# Designing a minibinder against a YbjN domain-containing protein

The target is a YbjN domain-containing protein from Corynebacterium.

Target sequence: MENDDIAEVTLERIEEILLTEGIECVQEGRVLRTGYSNSAIALTIDNDRLVCDSLWRGQVALSDGAGLMHALNQWNQNQIAPTLRFFEQEGSHLVVSAYRQANVSEGLSHDQLGAFVLSCLETIDAAFSYVEQQFPELVTWRYQS

Starting binder sequence: MSERERRLEELIRFMREVLGDYLSDSQLDYLEAIIREEFSDEDMAELEERLADAAAGGEDPRRAAKKIEIWVNRHDLQ

Folding the sequences together gives this model.
């Protein structure tokens, strides 16, 4: 049976791809989770879209918002993906997210799906490395058990 | 120092040697904390095997390091 036929995109197919690549992940309901030490990554399927969304662990002071906006806009102007965004969390600080999506209404072959998902992980890694280079003072978080 | 503590210190040193060119000190510090706080003896043995495999080659070393990072971080995936 050929693995490269176009087929419906499901989280189960994505999980199989990641585990075959040796990449740990956990499916929890309708969300597939993985992540680096500095970021959480979630993959979901919303009707016709495969969405990869990631949160950087760093917390940015509200007063640093202008500098953060400049750095993220610089990334977004120079890179096709992921899109970097920031949000205020509970009035206390700003958080950085990375976002990618693909239309999957017509399905994807195994190779197409794998290429997209692995590219998501790789480009998110690059994007948050860029953020950490811009804000090295914020790379000081500690593991809390 | 107990035998387990000695083995843990040796394992952390090995991790930092194998992954050090591919992860920042902050990323390594975070992984070290997970290992010290959460790893069972079985987890330590698995990490040692994964590090040895990465050191032996056969895969792009940056990619191998990132997979180990993800695996250690699996405690936070839920």
């Amino acid at each position: 049976m050929e693995n490269d036929d176009i087929a419906e995109v499901t989280l189960e197919r994505i999980e199989e791809i990641l585990l075959t690549e040796g990449i740990e992940c956990v499916q929890e309901g309708r969300v597939l989770r993985t992540g680096y030490s500095n970021s959480a990554i979630a993959l979901t399927i919303d009707n016709d879209r495969l969405v990869c969304d990631s949160l950087w662990r760093g917390q940015v002071a509200l007063s640093d918002g202008a500098g953060l906006m400049h750095a993220l806009n610089q990334w977004n102007q120079n890179q096709i993906a992921p899109t970097l965004r920031f949000f205020e969390q509970e009035g206390s600080h700003l958080v950085v997210s990375a976002y990618r999506q693909a239309n999957v209404s017509e399905g994807l072959s195994h190779d197409q799906l794998g290429a997209f998902v692995l590219s998501c992980l790789e480009t998110i890694d690059a994007a948050f490395s860029y953020v950490e280079q811009q804000f090295p003072e914020l790379v000081t978080w500690r593991y809390q058990s | 120092m107990s035998e387990r503590e000695r083995r843990l210190e040796e394992l952390i040193r090995f991790m930092r040697e194998v992954l050090g060119d591919y992860l920042s000190d902050s990323q390594l510090d975070y992984l070290e904390a997970i290992i010290r706080e959460e790893f069972s003896d079985e987890d330590m043995a698995e990490l040692e095997e994964r590090l040895a495999d990465a050191a032996a080659g056969g895969e792009d070393p940056r990619r191998a390091a990132k997979k180990i990072e993800i695996w250690v971080n699996r405690h936070d995936l839920q």

All structures and binding effects described here are computed predictions, not experimental measurements.

## 1. L77F

What happens when phenylalanine replaces leucine in the binder's C-terminal loop? L77F ranks far higher than the starting design and becomes the baseline.

Leu77 packs against the target's Cys25, Val26 and Thr34. Phe77 keeps these partners and extends to Glu24, Arg33 and Gly35, while the binder's neighboring Asp76 gains a backbone hydrogen bond to the target's Arg57. Much of this target patch lies on strands, and a broad, flat ring probably covers it more fully than a branched aliphatic side chain can.

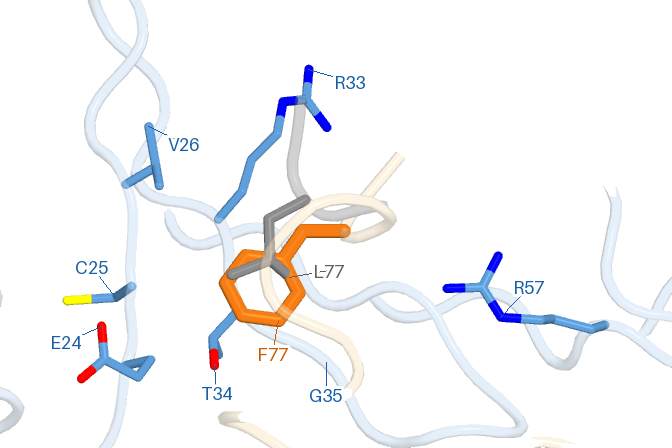
L77F is shown with the old side chain in gray, the new one in orange and the target in blue, including Glu24, Cys25, Val26, Arg33, Thr34 and Gly35. Dashes in these pictures mark polar contacts in a single prediction; only those that persist from model to model count as bonds in the text.

## 2. K67A

How does the design respond to alanine in place of a lysine on helix 4? K67A comes out far behind in the prediction, and the baseline stands.

Lys67 hydrogen-bonds to the backbone of the target's Glu21 and packs against Ile23. Lysine suits both jobs, with a hydrocarbon stem for packing and an amino group at the tip for donating hydrogen bonds. The alanine variant has no reliable docked structure, so its contacts are unknown, but a methyl group is presumably too short for either role.

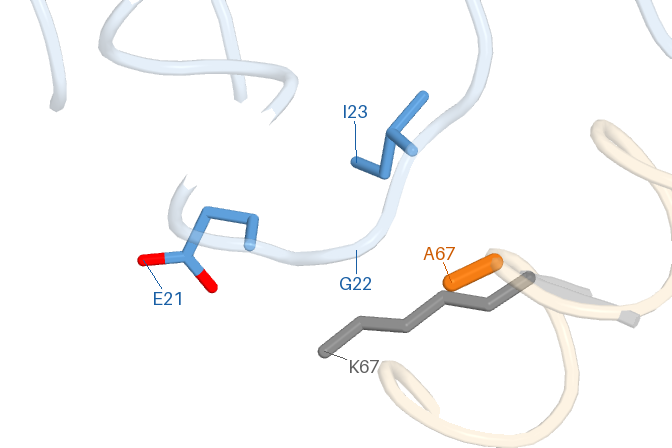
K67A is shown beside the target's Glu21, Gly22 and Ile23.

## 3. I70W

And if an isoleucine one turn along the same helix becomes tryptophan? I70W is a much poorer predicted binder and is set aside.

Ile70 nestles against the target's Ile23, Glu24 and Tyr36. With tryptophan there, the binder cannot be placed on the target with confidence. A plausible reading is that isoleucine already fills the space, and that a rigid double ring projecting from a helix has little freedom to move aside. The benefit of a larger side chain depends on the room available.

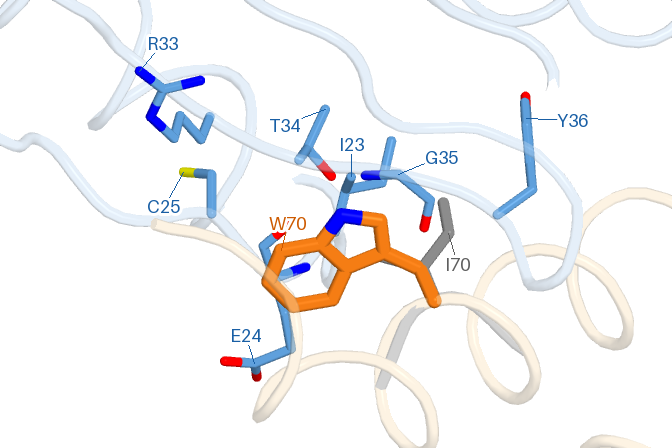
I70W, laid onto the earlier design's pose, is shown with target residues including Ile23, Glu24 and Tyr36.

## 4. E38D

What does shortening a glutamate on helix 2 do? E38D ranks about level with the baseline, so Glu38 stays.

Glu38 hydrogen-bonds to the target's Tyr143 and packs against it, and Asp38 does the same. Both side chains end in a carboxylate that can accept a hydrogen bond. The site seems forgiving enough to absorb a small difference in reach.

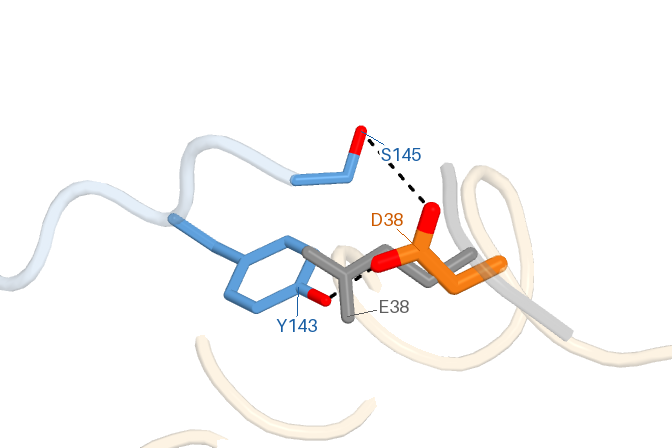
E38D is shown near the target's Tyr143 and Ser145.

## 5. A33P

What about proline in place of alanine, also on helix 2? A33P is computed to be roughly neutral and is not carried forward.

Ala33 rests against the target's Tyr143, whereas Pro33 has no consistent contact with the target. The alanine's contribution is therefore probably minor, perhaps because the binder's Tyr30, Ile34, Glu37 and Glu38 also surround that tyrosine. Proline lacks a backbone NH and often distorts helices, and the contacts do not reveal why it is tolerated here.

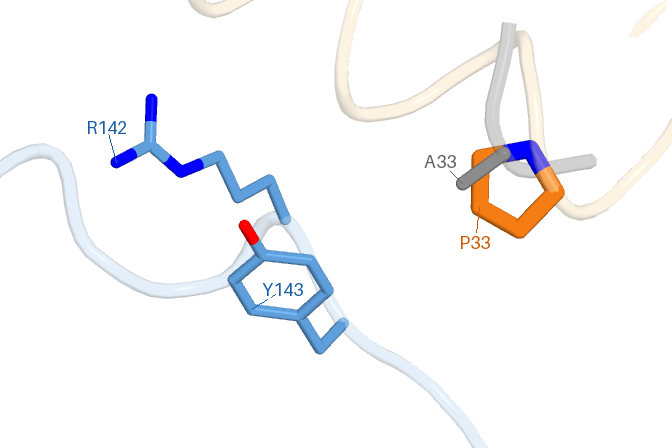
A33P is shown near the target's Arg142 and Tyr143.

## 6. R50D

How does a charge reversal on helix 3 fare? R50D is computed to be strongly unfavorable, and the baseline keeps its arginine.

Arg50 forms a salt bridge with the target's Glu24. No trustworthy binding arrangement emerges for the aspartate variant. The substitution removes a long, positive partner for Glu24 and brings a negative charge into the neighborhood, so lost attraction and new repulsion may both contribute.

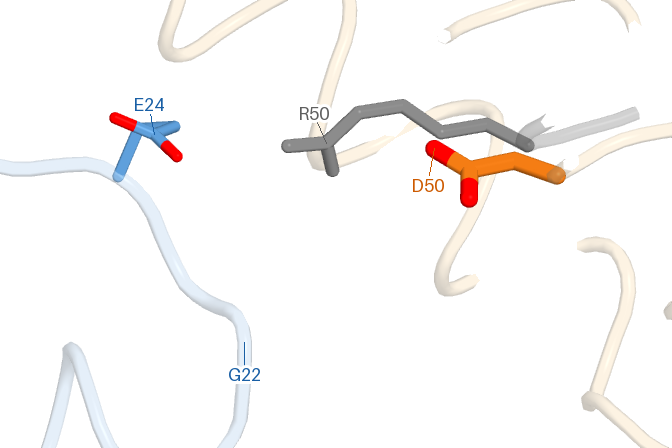
R50D, laid onto the earlier design's pose, is shown with the target's Gly22 and Glu24.

## 7. L31D

What follows when a leucine on helix 2 becomes aspartate? L31D is expected to hurt a great deal and is dropped.

Leu31 packs against the target's Ser37, and with aspartate the model settles on no dependable complex. That modest contact hardly explains so large an effect. Leucine may also help hold the binder's helices together, whereas aspartate is costly to bury and is a poor helix former. The damage could thus lie partly within the binder itself.

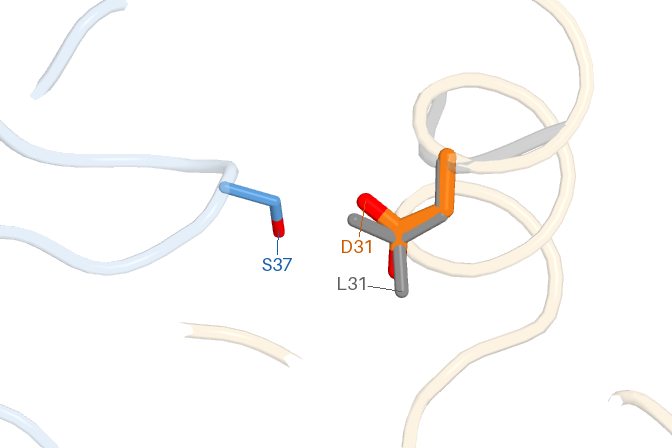
L31D, laid onto the earlier design's pose, is shown with the target's Ser37.

## 8. W71R

Where does an exchange of tryptophan for arginine on helix 4 leave the design? W71R ranks far lower, and Trp71 remains.

Trp71 lies against the target's Glu24. Arginine might look like a natural partner for that acid, yet the variant's position on the target becomes uncertain. The broad indole ring probably provides packing, against the target or within the binder, that a flexible charged chain cannot replace. An opposite charge nearby does not guarantee a useful salt bridge.

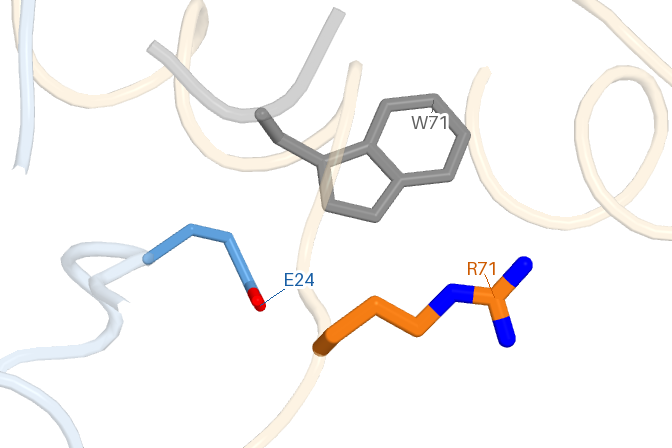
W71R, laid onto the earlier design's pose, is shown with the target's Glu24.

## 9. Q27R

What does arginine do in place of a glutamine early in helix 2? Q27R comes out ahead in the prediction and joins L77F in the baseline.

Gln27 only grazes the target's Ser37, Asn38 and Glu132. Arg27 packs against Ser37 and Asn38, makes a backbone hydrogen bond with Ser37, and forms a salt bridge with the target's Asp125. Its length and positive charge appear to turn a loose approach into a firm contact.

There are losses elsewhere. The binder's Asn73 gives up its hydrogen bond to the backbone of the target's Tyr36, and the link between the binder's Asp76 and the target's Arg57 disappears. The new interactions seem to outweigh them.

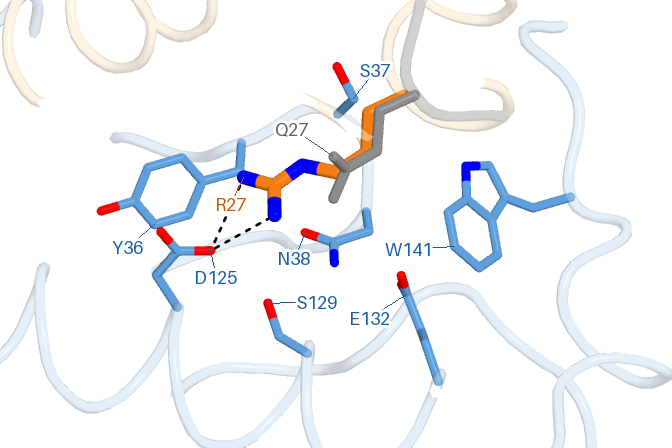
Q27R is shown with target residues including Ser37, Asn38, Asp125 and Glu132.

## 10. E69D

What is the effect of trimming a glutamate on helix 4 to aspartate? E69D ranks lower than the new baseline and is not kept.

Glu69 packs against the target's Tyr36 and Ser37 and hydrogen-bonds to both the backbone and side chain of Ser37. Asp69 preserves all of this, but its surroundings change. The binder's Arg27 loses its packing and backbone hydrogen bond with Ser37, forming a different hydrogen bond to that serine. The binder's Ser26 also gains packing and a hydrogen bond at the target's Val139.

The shorter acid may hold on only by shifting the binder into a less favorable fit, although these contacts do not settle the cause.

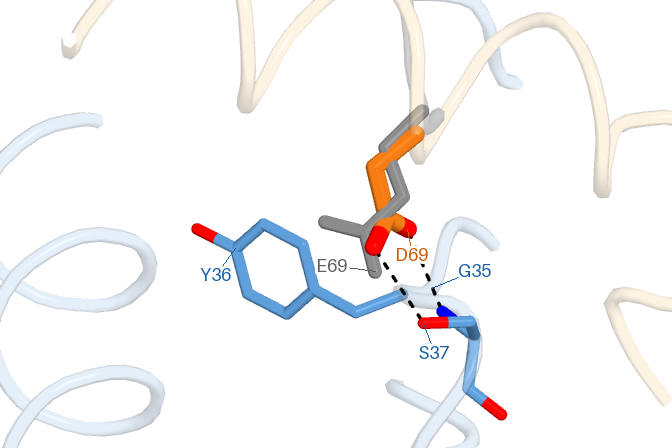
E69D is shown with the target's Gly35, Tyr36 and Ser37.

## 11. E69R

Suppose the same glutamate becomes arginine: what then? E69R falls far behind in the prediction, leaving the baseline unchanged.

This variant yields no convincing docked arrangement. Glutamate's carboxylate can accept hydrogen bonds from the backbone NH and hydroxyl of the target's Ser37. Arginine's guanidinium is a donor, and bulkier too, so it is probably a poor match for that part of the target loop.

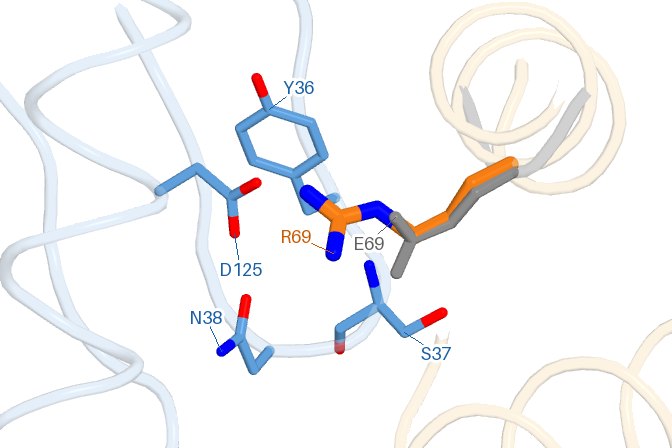
E69R, laid onto the earlier design's pose, is shown with the target's Tyr36, Ser37, Asn38 and Asp125.

## 12. E69S

And how does a small, neutral polar residue perform there? E69S is computed to be highly unfavorable, so Glu69 is retained.

Again the binder's placement is unresolved. Serine can form hydrogen bonds, but it likely lacks the reach and the carboxylate needed to grip the target's Ser37 while packing against Tyr36. Taken together, the substitutions at position 69 suggest that an acid matters most, with glutamate's length giving the better fit.

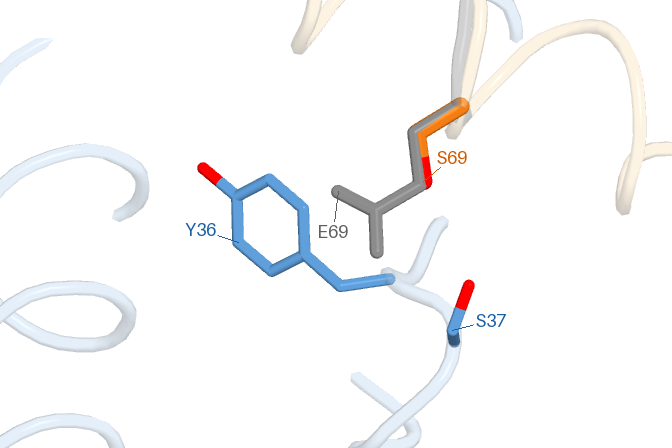
E69S, laid onto the earlier design's pose, is shown with the target's Tyr36 and Ser37.

## 13. F77L

What happens if position 77 returns to leucine now that Arg27 is present? F77L is a poorer predicted binder, and phenylalanine stays.

Leu77 still touches the target's Cys25, Val26, Arg33 and Thr34, but lacks the ring's contacts with Glu24 and Gly35. The binder's adjacent Gln78 also loses its packing against the target's Arg33 and its backbone hydrogen bond to Arg57. Phenylalanine is thus favored with either glutamine or arginine at position 27, probably because it covers more surface and helps seat the binder's tail.

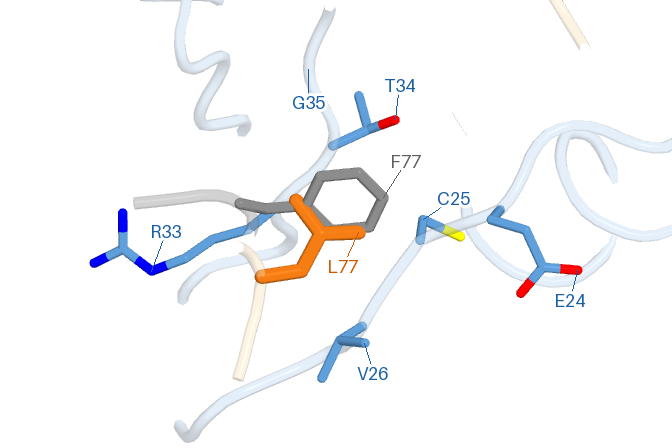
F77L is shown with the target's Glu24, Cys25, Val26, Arg33, Thr34 and Gly35.

## 14. R27L

How does a hydrophobic side chain compare with arginine at position 27? R27L ranks much lower and is discarded.

Leu27 packs against the target's Trp141, giving up arginine's contacts with Ser37 and Asn38 and its salt bridge with Asp125. The changes spread across the interface. The binder's Tyr30, Glu38 and Phe77 lose packing against the target's Arg57, Tyr143 and Val26, respectively. New bonds link the binder's Ser26, Lys67 and Asp76 to the target's Trp141, Glu21 and Arg57, in that order, but apparently do not compensate.

Leucine offers nothing to the polar groups here, which fits a preference for a long, positive hydrogen-bond donor.

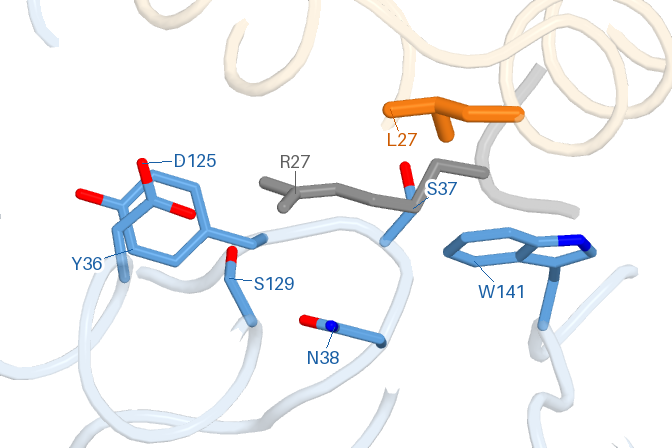
R27L is shown with target residues including Ser37, Asn38, Asp125 and Trp141.

## 15. Q78E

What comes of turning the binder's C-terminal glutamine into glutamate? Q78E leaves the predicted standing essentially unchanged and is not adopted.

Gln78 hydrogen-bonds to the target's Glu28, packs against Arg33 and makes a backbone hydrogen bond to Arg57. Glu78 merely brushes the target's Arg33, Ala40 and Arg57. Its carboxylate cannot normally donate a hydrogen bond to Glu28 as an amide can. Since these losses cost so little, the terminal residue's contacts are probably dispensable.

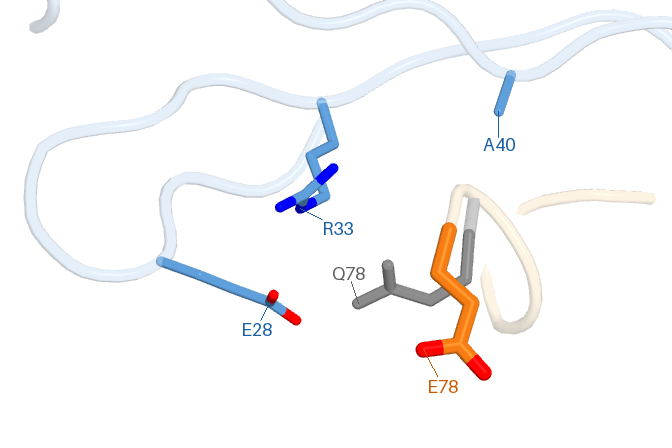
Q78E is shown with the target's Glu28, Arg33 and Ala40.

## 16. Q78N

What about a shorter amide at the same position? Q78N ranks about the same as the baseline, which keeps Gln78.

Asn78 retains the packing against the target's Arg33 and the backbone hydrogen bond to Arg57, and it trades the hydrogen bond to Glu28 for one to Arg33. An amide can both donate and accept, so either partner is chemically reasonable. This again suggests an adaptable chain end.

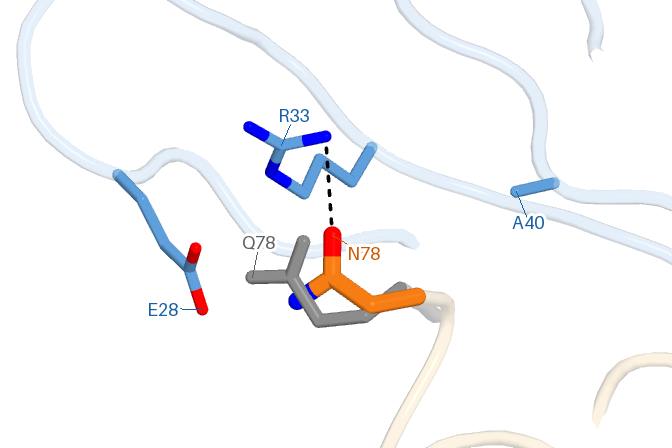
Q78N is shown with the target's Glu28, Arg33 and Ala40.

## The best design and what the target wants

The best design carries Q27R+L77F. It ranks far higher than the starting design, and its interface is predicted with confidence.

Final binder sequence: MSERERRLEELIRFMREVLGDYLSDSRLDYLEAIIREEFSDEDMAELEERLADAAAGGEDPRRAAKKIEIWVNRHDFQ

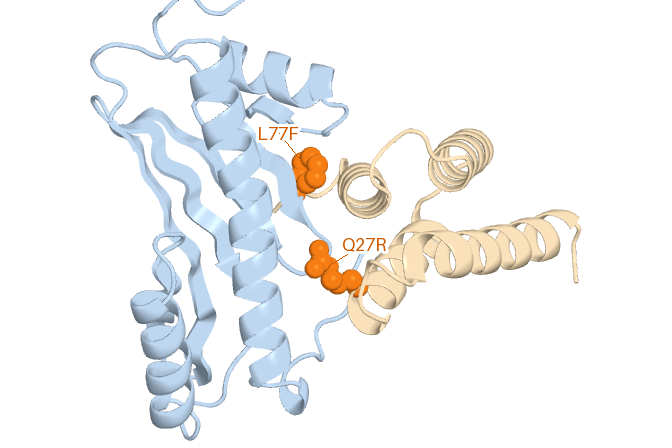
The whole final complex is shown with the target in pale blue, the binder in pale orange and the side chains that differ from the start, Arg27 and Phe77, as orange spheres.

The predictions favor an aromatic ring at binder position 77, spread over the target's Glu24 to Val26 and Arg33 to Gly35. Around the target's Tyr36, Ser37 and Asn38, they favor a full-length acid, the binder's Glu69, and a long positive side chain, Arg27, which also reaches the target's Asp125.

Along the target's stretch from Glu21 to Glu24, the preferred binder residues are Lys67 for hydrogen bonding and packing, Arg50 for charge pairing, Ile70 for a compact hydrophobic fit and Trp71 for aromatic bulk. The binder's Leu31, next to the target's Ser37, is best left hydrophobic. Positions 33, 38 and 78 tolerate the substitutions tried, without predicted gain.

The predictions argue against shortening Lys67 or Glu69, reversing the charge at binder positions 50 or 69, crowding position 70, replacing Leu31 or Trp71 with a charged residue, and putting leucine at positions 27 or 77.